# Nanobody edits against a Mammaliicoccus DUF4440 domain-containing protein

Target sequence: MTFIKQQFYELEISHLNANNREDKDIILNLLDENFKEIGKSGKIIKKSDIENNSLHTFEYKISEFVTEKIQKGIVLVTYKLFNETDNVTTNRSTLWIRKNSEWKMRFHQGTII

Starting nanobody: EVQLLESGGGEVQPGGSLRLSCAASGFLIILNIMSWYRQAPGKQREWVSEIDIGGSTYYAESVKGRFTISRDNAKNTLYLQMSSLRAEDTAVYYCAKVQVLDDDDPEFHWGQGTLVTVKP

Folding the sequences together gives this model.
Amino acid sequence: MTFIKQQFYELEISHLNANNREDKDIILNLLDENFKEIGKSGKIIKKSDIENNSLHTFEYKISEFVTEKIQKGIVLVTYKLFNETDNVTTNRSTLWIRKNSEWKMRFHQGTII
Amino acid sequence: EVQLLESGGGEVQPGGSLRLSCAASGFLIILNIMSWYRQAPGKQREWVSEIDIGGSTYYAESVKGRFTISRDNAKNTLYLQMSSLRAEDTAVYYCAKVQVLDDDDPEFHWGQGTLVTVKP
Repeated sequence: MTFIKQQFYELEISHLNANNREDKDIILNLLDENFKEIGKSGKIIKKSDIENNSLHTFEYKISEFVTEKIQKGIVLVTYKLFNETDNVTTNRSTLWIRKNSEWKMRFHQGTII
Repeated sequence: EVQLLESGGGEVQPGGSLRLSCAASGFLIILNIMSWYRQAPGKQREWVSEIDIGGSTYYAESVKGRFTISRDNAKNTLYLQMSSLRAEDTAVYYCAKVQVLDDDDPEFHWGQGTLVTVKP
């Protein structure tokens, strides 16, 4: 695994981590101000929705993790996520952008498979 | 503004212990690769230890078993616990925030350093 792939793997895990989801300040710091998510139900979630609501925690396994440099400062991540808590599998996509010397999550989508 | 402020350096006898601290501001250490480096007089800066985003720790061979890197995410502070200190550990110790750029090159932000002197 390349260094950049390992870094994004760890950042995706930080987004999914139960302790970080209980401490919303960590999750909110990871998100771009214009963050948008399309959840597995099709619901659109914005950063303000996360600021105002509790995040769910779950146990999971990740496979088929791929990073792709779209252009300088923009990386696309895709992976398969098996949620061990509800036994649902999704394909995930995340768009990461470089901003103010940090990588920020700009967009995330989960699709049930 | 990214800032890294090291502290805890000083003089110590061989076999002694010190704990270095690195207080971070302008970013969260839990979301970054964090490292310790050191530079002895007349030598190049050398890697000492690293804790990655996921919390895995890594050490240079010369310090394995004697040094422990850790972080306190609530205080946003990185630590280096040093024990069984030797004269060759004398150096200025630097805290670093590290990010991997899209060309797989590292980007460093450095603190100002804290001096550790182990008396002969």

All structures and binding effects described here were computed, not measured.

## CDR3 and the target's loops

The first variant changed binder Asp104 to Asn (numbering is sequential along each chain); the aspartate had hydrogen-bonded to the backbone of target Ile4. Scoring suggested better binding, and this became the running best. Asn104 made no steady contact, while binder Gln99 gained packing against target Glu102. These contacts did not clearly explain the improvement.

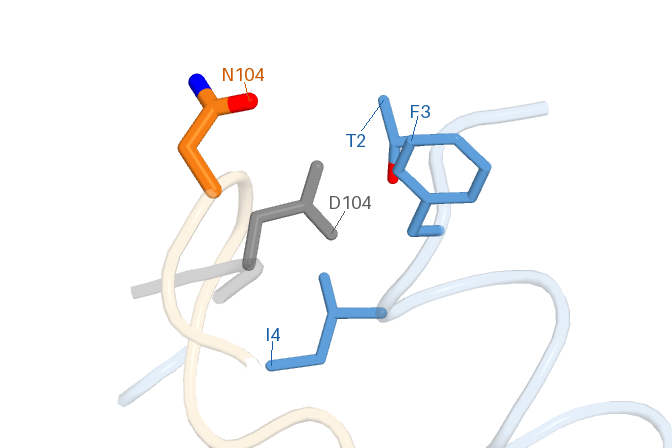
Asp104 to Asn near target Thr2, Phe3 and Ile4, with the old side chain gray, the new one orange and target residues blue. These views use one predicted model apiece and draw its polar contacts as dashes; only those that persist from model to model count as bonds in the text.

Binder Glu107 to Tyr replaced a residue salt-bridged to target Arg98. The model expected binding to fall sharply. Tyrosine only grazed target Arg98 and Ser101, and binder Val100 lost its backbone hydrogen bond to target Trp103. The charge pair probably helped anchor CDR3.

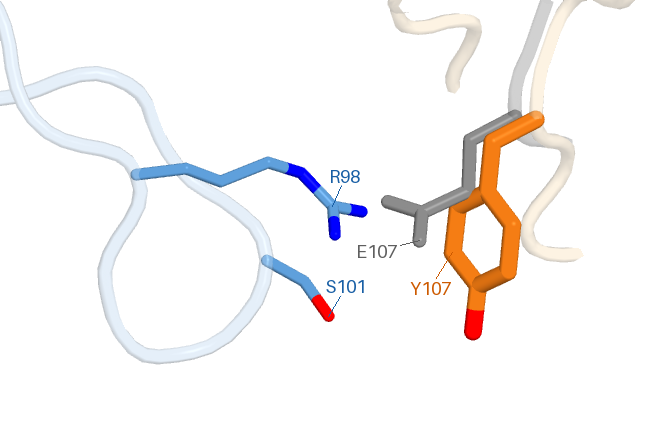
Glu107 to Tyr near target Arg98 and Ser101.

Binder Gln99 to Tyr altered a residue that hydrogen-bonded to target Arg98 and rested against Glu102. With tyrosine in place, predicted binding was much weaker than for the running best. The ring contacted target Arg98, Ser101, Glu102 and Trp103, but other contacts disappeared, including binder Lys97's salt bridge to target Glu102. Its bulk may have displaced the loop.

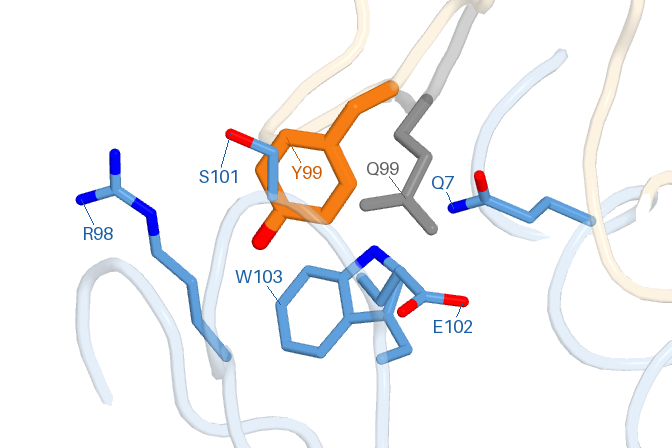
Gln99 to Tyr near target Arg98, Ser101, Glu102 and Trp103.

## CDR1 and the target helix around Ile26

Binder Ile30 to Phe was paired with Leu31 to Asn. Both original residues touched target Ile26, and the leucine also reached Asn29 and Leu30. Scoring suggested much poorer binding. Phe30 still met target Ile26, while Asn31 hydrogen-bonded to that residue's backbone and to target Asn29. Polar contacts may have substituted poorly for hydrophobic packing, although neither edit was tested alone.

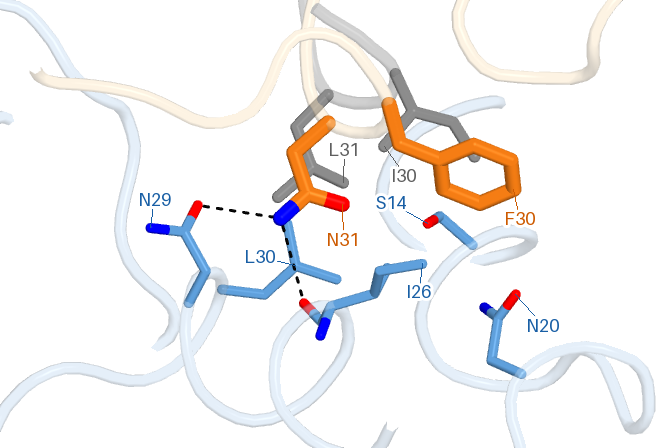
Ile30 to Phe and Leu31 to Asn near target Ile26, Asn29 and Leu30.

Binder Leu28 to Ser shortened a side chain lying against target Ile26 and Asn29. Binding was expected to drop steeply. Serine hydrogen-bonded to Asn29 but gave up the packing, suggesting that this helix favored a larger nonpolar partner.

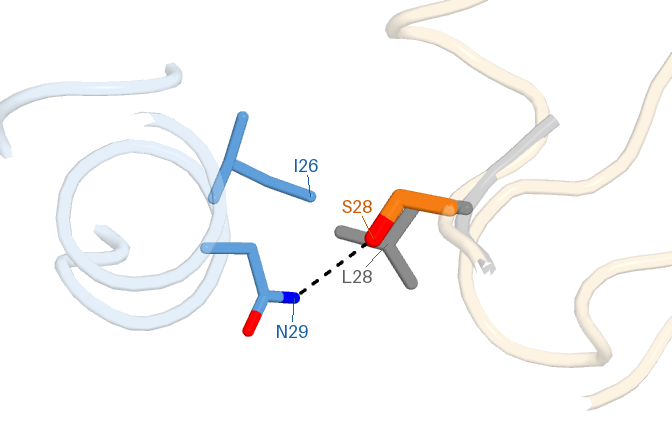
Leu28 to Ser near target Ile26 and Asn29.

## The target's N-terminal region and neighboring loop

Binder Asp103 to Phe replaced a residue that touched target Thr2 and Ile4 and hydrogen-bonded to the Ile4 backbone. Modelled binding was far weaker than for the running best. Phenylalanine could not be placed reliably, so its contacts were unknown, but its side chain could not have supplied the hydrogen bond, a plausible cost.

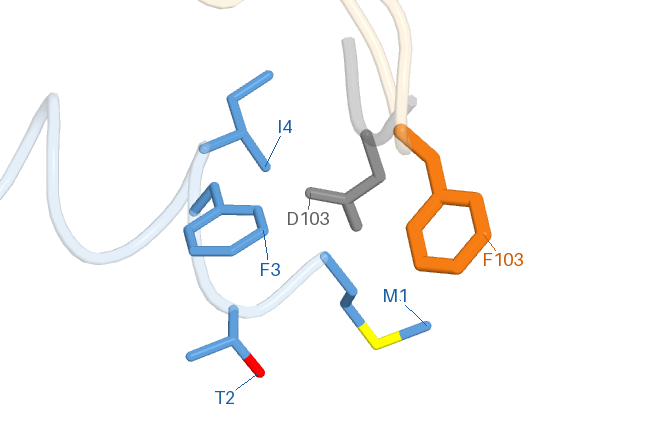
Asp103 to Phe near target Thr2, Phe3 and Ile4.

In CDR2, binder Asp52 to Thr changed a residue lying against target Glu10. Scoring suggested better binding, and the edit was carried forward. Threonine hydrogen-bonded to Glu10, and exchanging an acid for a neutral polar group probably relieved repulsion between the two negative charges.

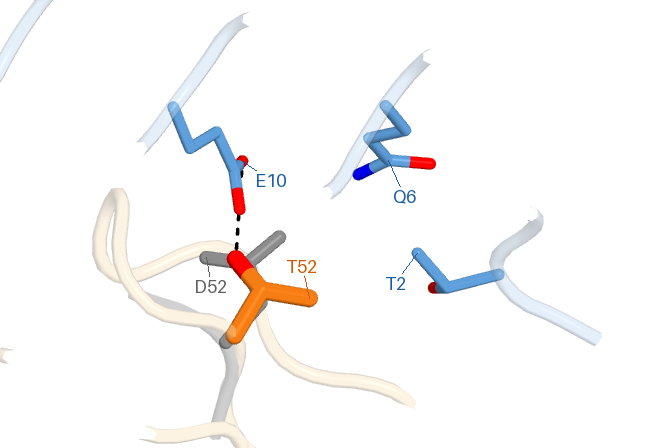
Asp52 to Thr near target Gln6 and Glu10.

Binder Tyr58 to Lys altered a CDR2 residue that only brushed target Gln6. The model expected binding to hold, and the edit was not kept. Lysine made similarly faint contact with target Phe3, consistent with a peripheral position.

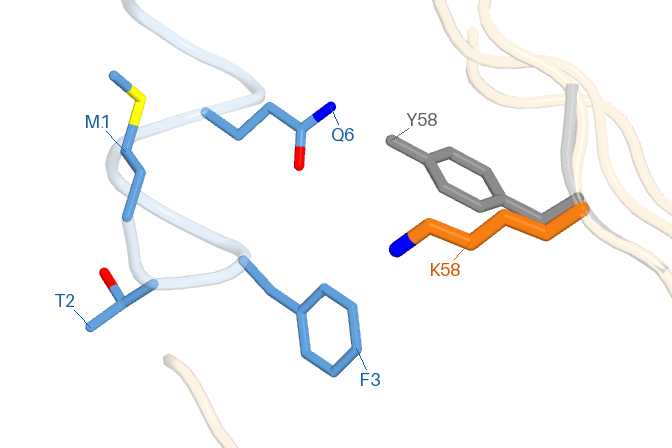
Tyr58 to Lys near target Phe3 and Gln6.

The next variant combined binder Asn32 to Arg with Val100 to His. Asn32 had scarcely reached target Glu102; Val100 had packed against target Ile4 and Gln7, its backbone hydrogen-bonding to Gln7 and Trp103. With both edits, predicted binding was weaker than for the running best. Arg32 formed a salt bridge with target Glu102 but approached the target's positive Lys104. His100 kept the backbone bonds and traded target Ile4 for Phe3. Either charge repulsion or altered packing could have been responsible.

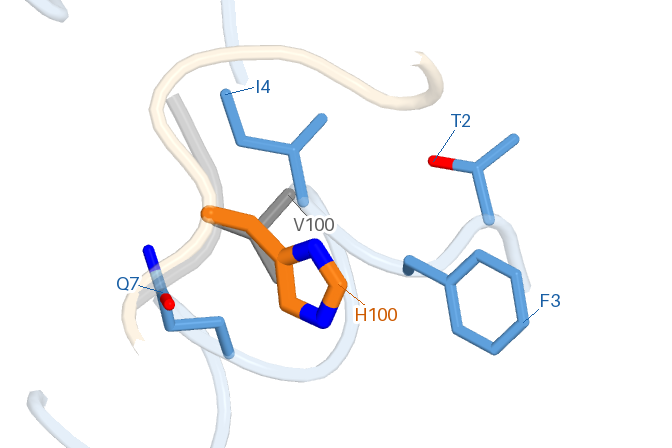
Val100 to His near target Phe3, Ile4 and Gln7.

Binder Thr52 to Val put a methyl in place of the hydroxyl on the residue hydrogen-bonded to target Glu10. Scoring suggested poorer binding. Valine touched Glu10 without that bond. Since the two side chains are similar in size, the carboxylate apparently preferred a polar neighbor.

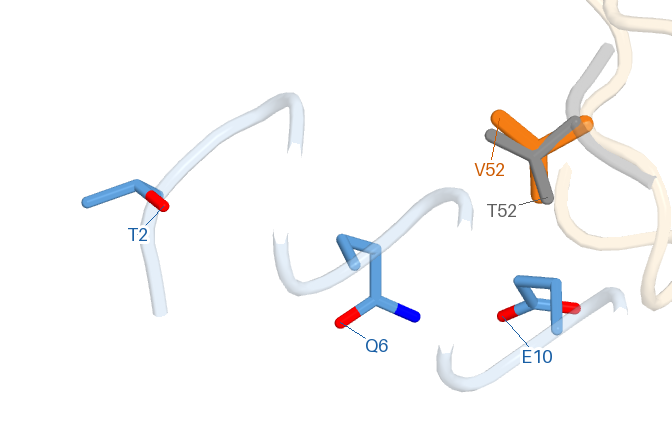
Thr52 to Val near target Gln6 and Glu10.

Binder Gln99 to Leu came together with Val100 to Ile. The glutamine had contacted target Arg98 and Glu102, and the valine target Ile4, Gln7 and Trp103. The model expected binding to rise, and both edits entered the running best. Leu99 nestled against target Arg98, Ser101, Glu102 and Trp103, while Ile100 kept valine's contacts and added target Phe3. Fuller aliphatic packing may have outweighed the loss of binder Lys97's salt bridge, though neither edit could be credited separately.

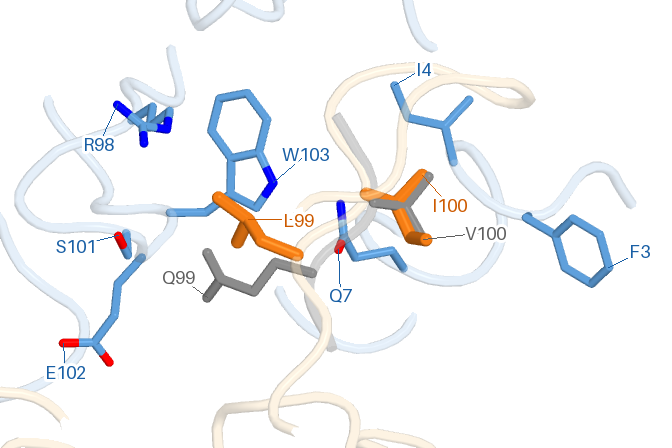
Gln99 to Leu and Val100 to Ile near target Phe3, Ile4, Gln7, Arg98 and Trp103.

Binder Thr52 to His was paired with Tyr58 to Lys; the threonine had hydrogen-bonded to target Glu10, and the tyrosine had skimmed target Gln6. Computed binding was about the same as for the running best, which was retained. His52 lightly touched target Gln6 and Glu10, and Lys58 grazed target Phe3. An uncharged polar residue at 52 may therefore have mattered more than the hydrogen bond itself.

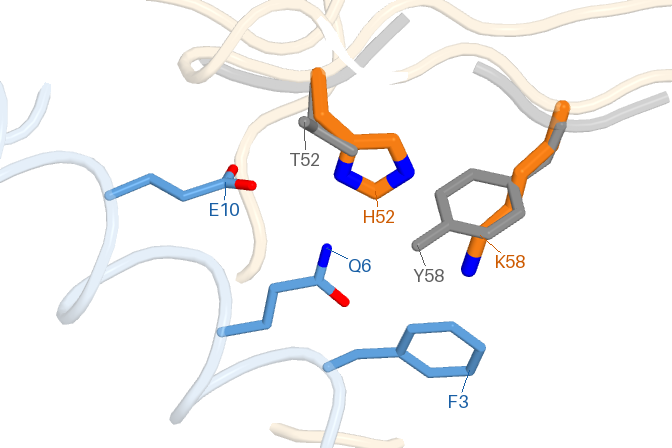
Thr52 to His and Tyr58 to Lys near target Phe3, Gln6 and Glu10.

Binder Ile33 to Asn changed a CDR1 residue resting on target Gln7. Scoring suggested essentially unchanged binding, and isoleucine stayed. Asparagine hydrogen-bonded to Gln7, and binder His109 to target Ser101, perhaps offsetting the lost packing.

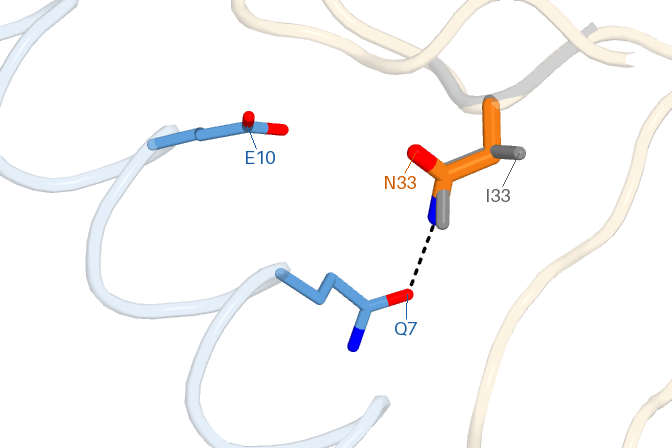
Ile33 to Asn near target Gln7 and Glu10.

Binder Tyr58 to Lys was then combined with Asp103 to Pro. Tyr58 had grazed target Gln6, while Asp103 had touched target Thr2 and hydrogen-bonded to the Phe3 and Ile4 backbone. Binding was expected to fall sharply. Lys58 remained marginal, Pro103 met target Ile4 without hydrogen bonds, and binder Ile100 and Asp102 lost packing. Because the lysine had been neutral earlier, proline was the likelier cause, possibly by removing an anchor and reshaping CDR3.

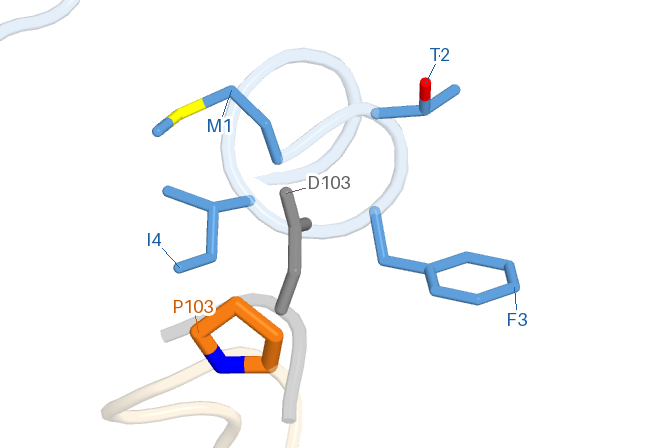
Asp103 to Pro near target Thr2, Phe3 and Ile4.

## The CDR1 edge

Binder Leu28 to Met changed a residue that now lay against target Asn29. With methionine in place, predicted binding roughly matched the running best, so leucine was kept. Methionine reached target Asp25, Ile26 and Asn29, but either sizeable hydrophobic residue seemed sufficient.

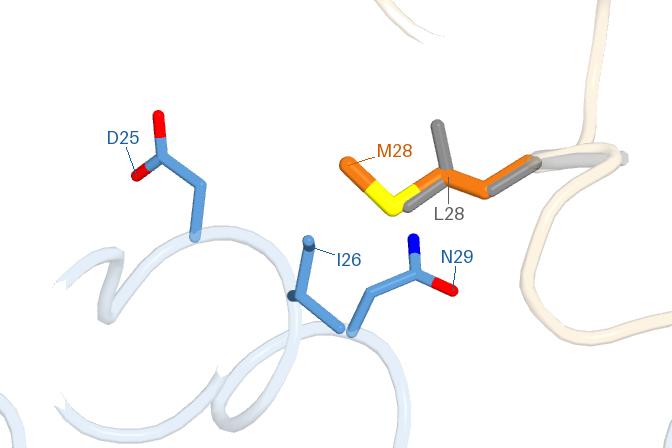
Leu28 to Met near target Asp25, Ile26 and Asn29.

## CDR3 around target Gln7 and Trp103

Binder Leu99 to Trp enlarged the residue contacting target Arg98, Ser101, Glu102 and Trp103. Scoring suggested much poorer binding. Tryptophan exchanged target Ser101 and Glu102 for Gln7 and Leu11. Binder Ile100 lost packing and its backbone bond to target Trp103, and binder Lys97 neared the like-charged target Arg98. As with tyrosine, the ring probably crowded its neighbors out of position.

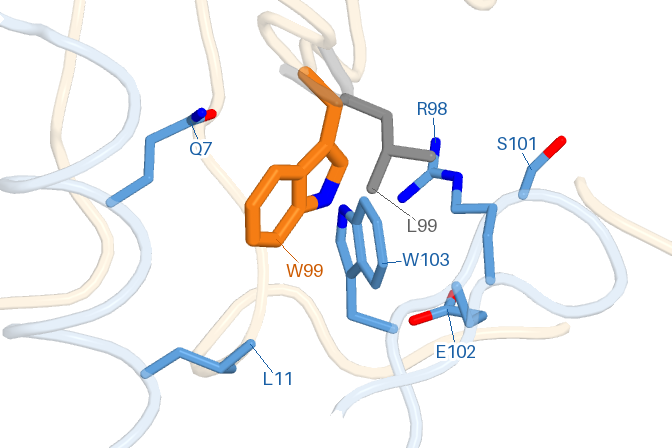
Leu99 to Trp near target Gln7, Leu11, Arg98 and Trp103.

Binder Ile100 to Lys replaced the side chain seated against target Phe3, Ile4 and Gln7. The model expected binding to fall. Lysine preserved the backbone hydrogen bonds and the Gln7 contact but left Phe3 and Ile4, a nonpolar patch probably ill suited to a charged group.

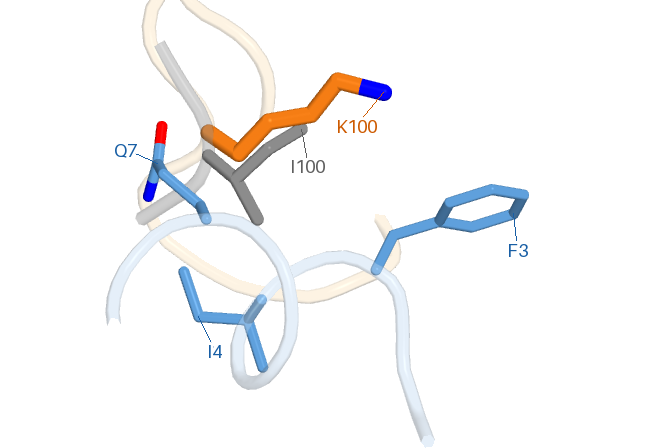
Ile100 to Lys near target Phe3, Ile4 and Gln7.

Binder Leu99 to Tyr was paired with Asp102 to Thr. The leucine had packed along the target's Arg98 to Trp103 segment, and the aspartate had formed a salt bridge with target Lys69. Modelled binding was far weaker than for the running best. Tyr99 touched the same residues as leucine, while Thr102 only brushed target Ile4 and Lys69. The missing salt bridge may have contributed, but tyrosine alone had already been costly in an earlier variant.

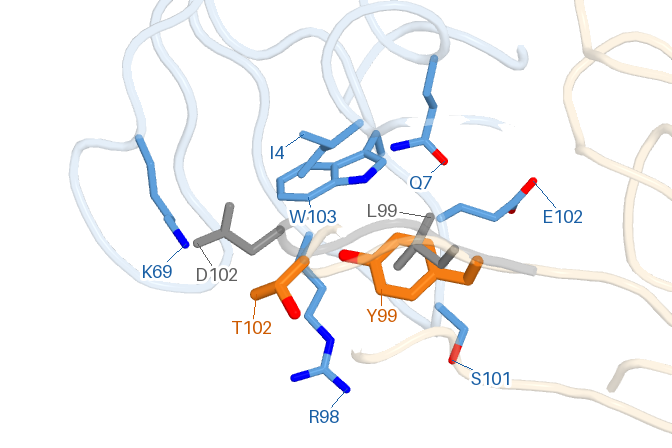
Leu99 to Tyr and Asp102 to Thr near target Lys69, Arg98 and Trp103.

## The whole interface

The best design carried Asp52 to Thr, Gln99 to Leu, Val100 to Ile and Asp104 to Asn. It was predicted to bind far better than the starting nanobody, with a confidently modelled interface.

Final nanobody: EVQLLESGGGEVQPGGSLRLSCAASGFLIILNIMSWYRQAPGKQREWVSEITIGGSTYYAESVKGRFTISRDNAKNTLYLQMSSLRAEDTAVYYCAKVLILDDNDPEFHWGQGTLVTVKP

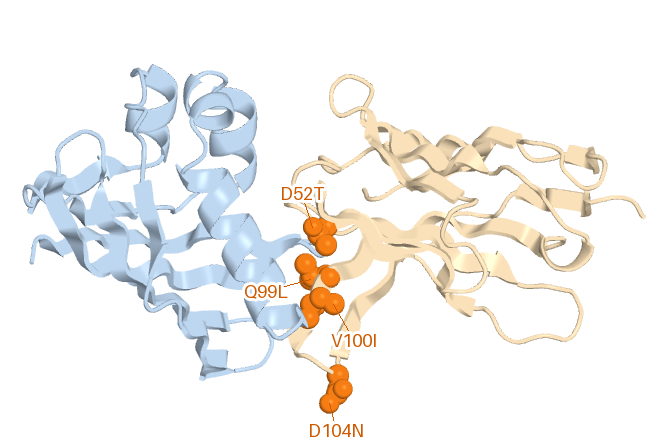
The final complex, with the target pale blue, the binder pale orange and side chains that differ from the start as orange spheres.

In CDR3, the predictions favored medium-sized aliphatic residues at binder positions 99 and 100, against the target's Arg98 to Trp103 segment and its Phe3, Ile4 and Gln7. They also favored keeping acidic anchors: binder Asp103 at the target's N-terminal backbone, Glu107 opposite target Arg98 and, less certainly, Asp102 opposite target Lys69. At binder position 104, however, Asn was preferred to Asp.

Elsewhere, they favored a neutral polar residue at binder position 52, beside target Glu10, and hydrophobic residues at 28, and probably 30 and 31, along the target's Ile26 helix. Binder positions 33 and 58 appeared tolerant of the substitutions tried. The predictions argued against aromatic rings at 99, lysine at 100, aspartate or valine at 52, serine at 28, and removal of the acidic anchors.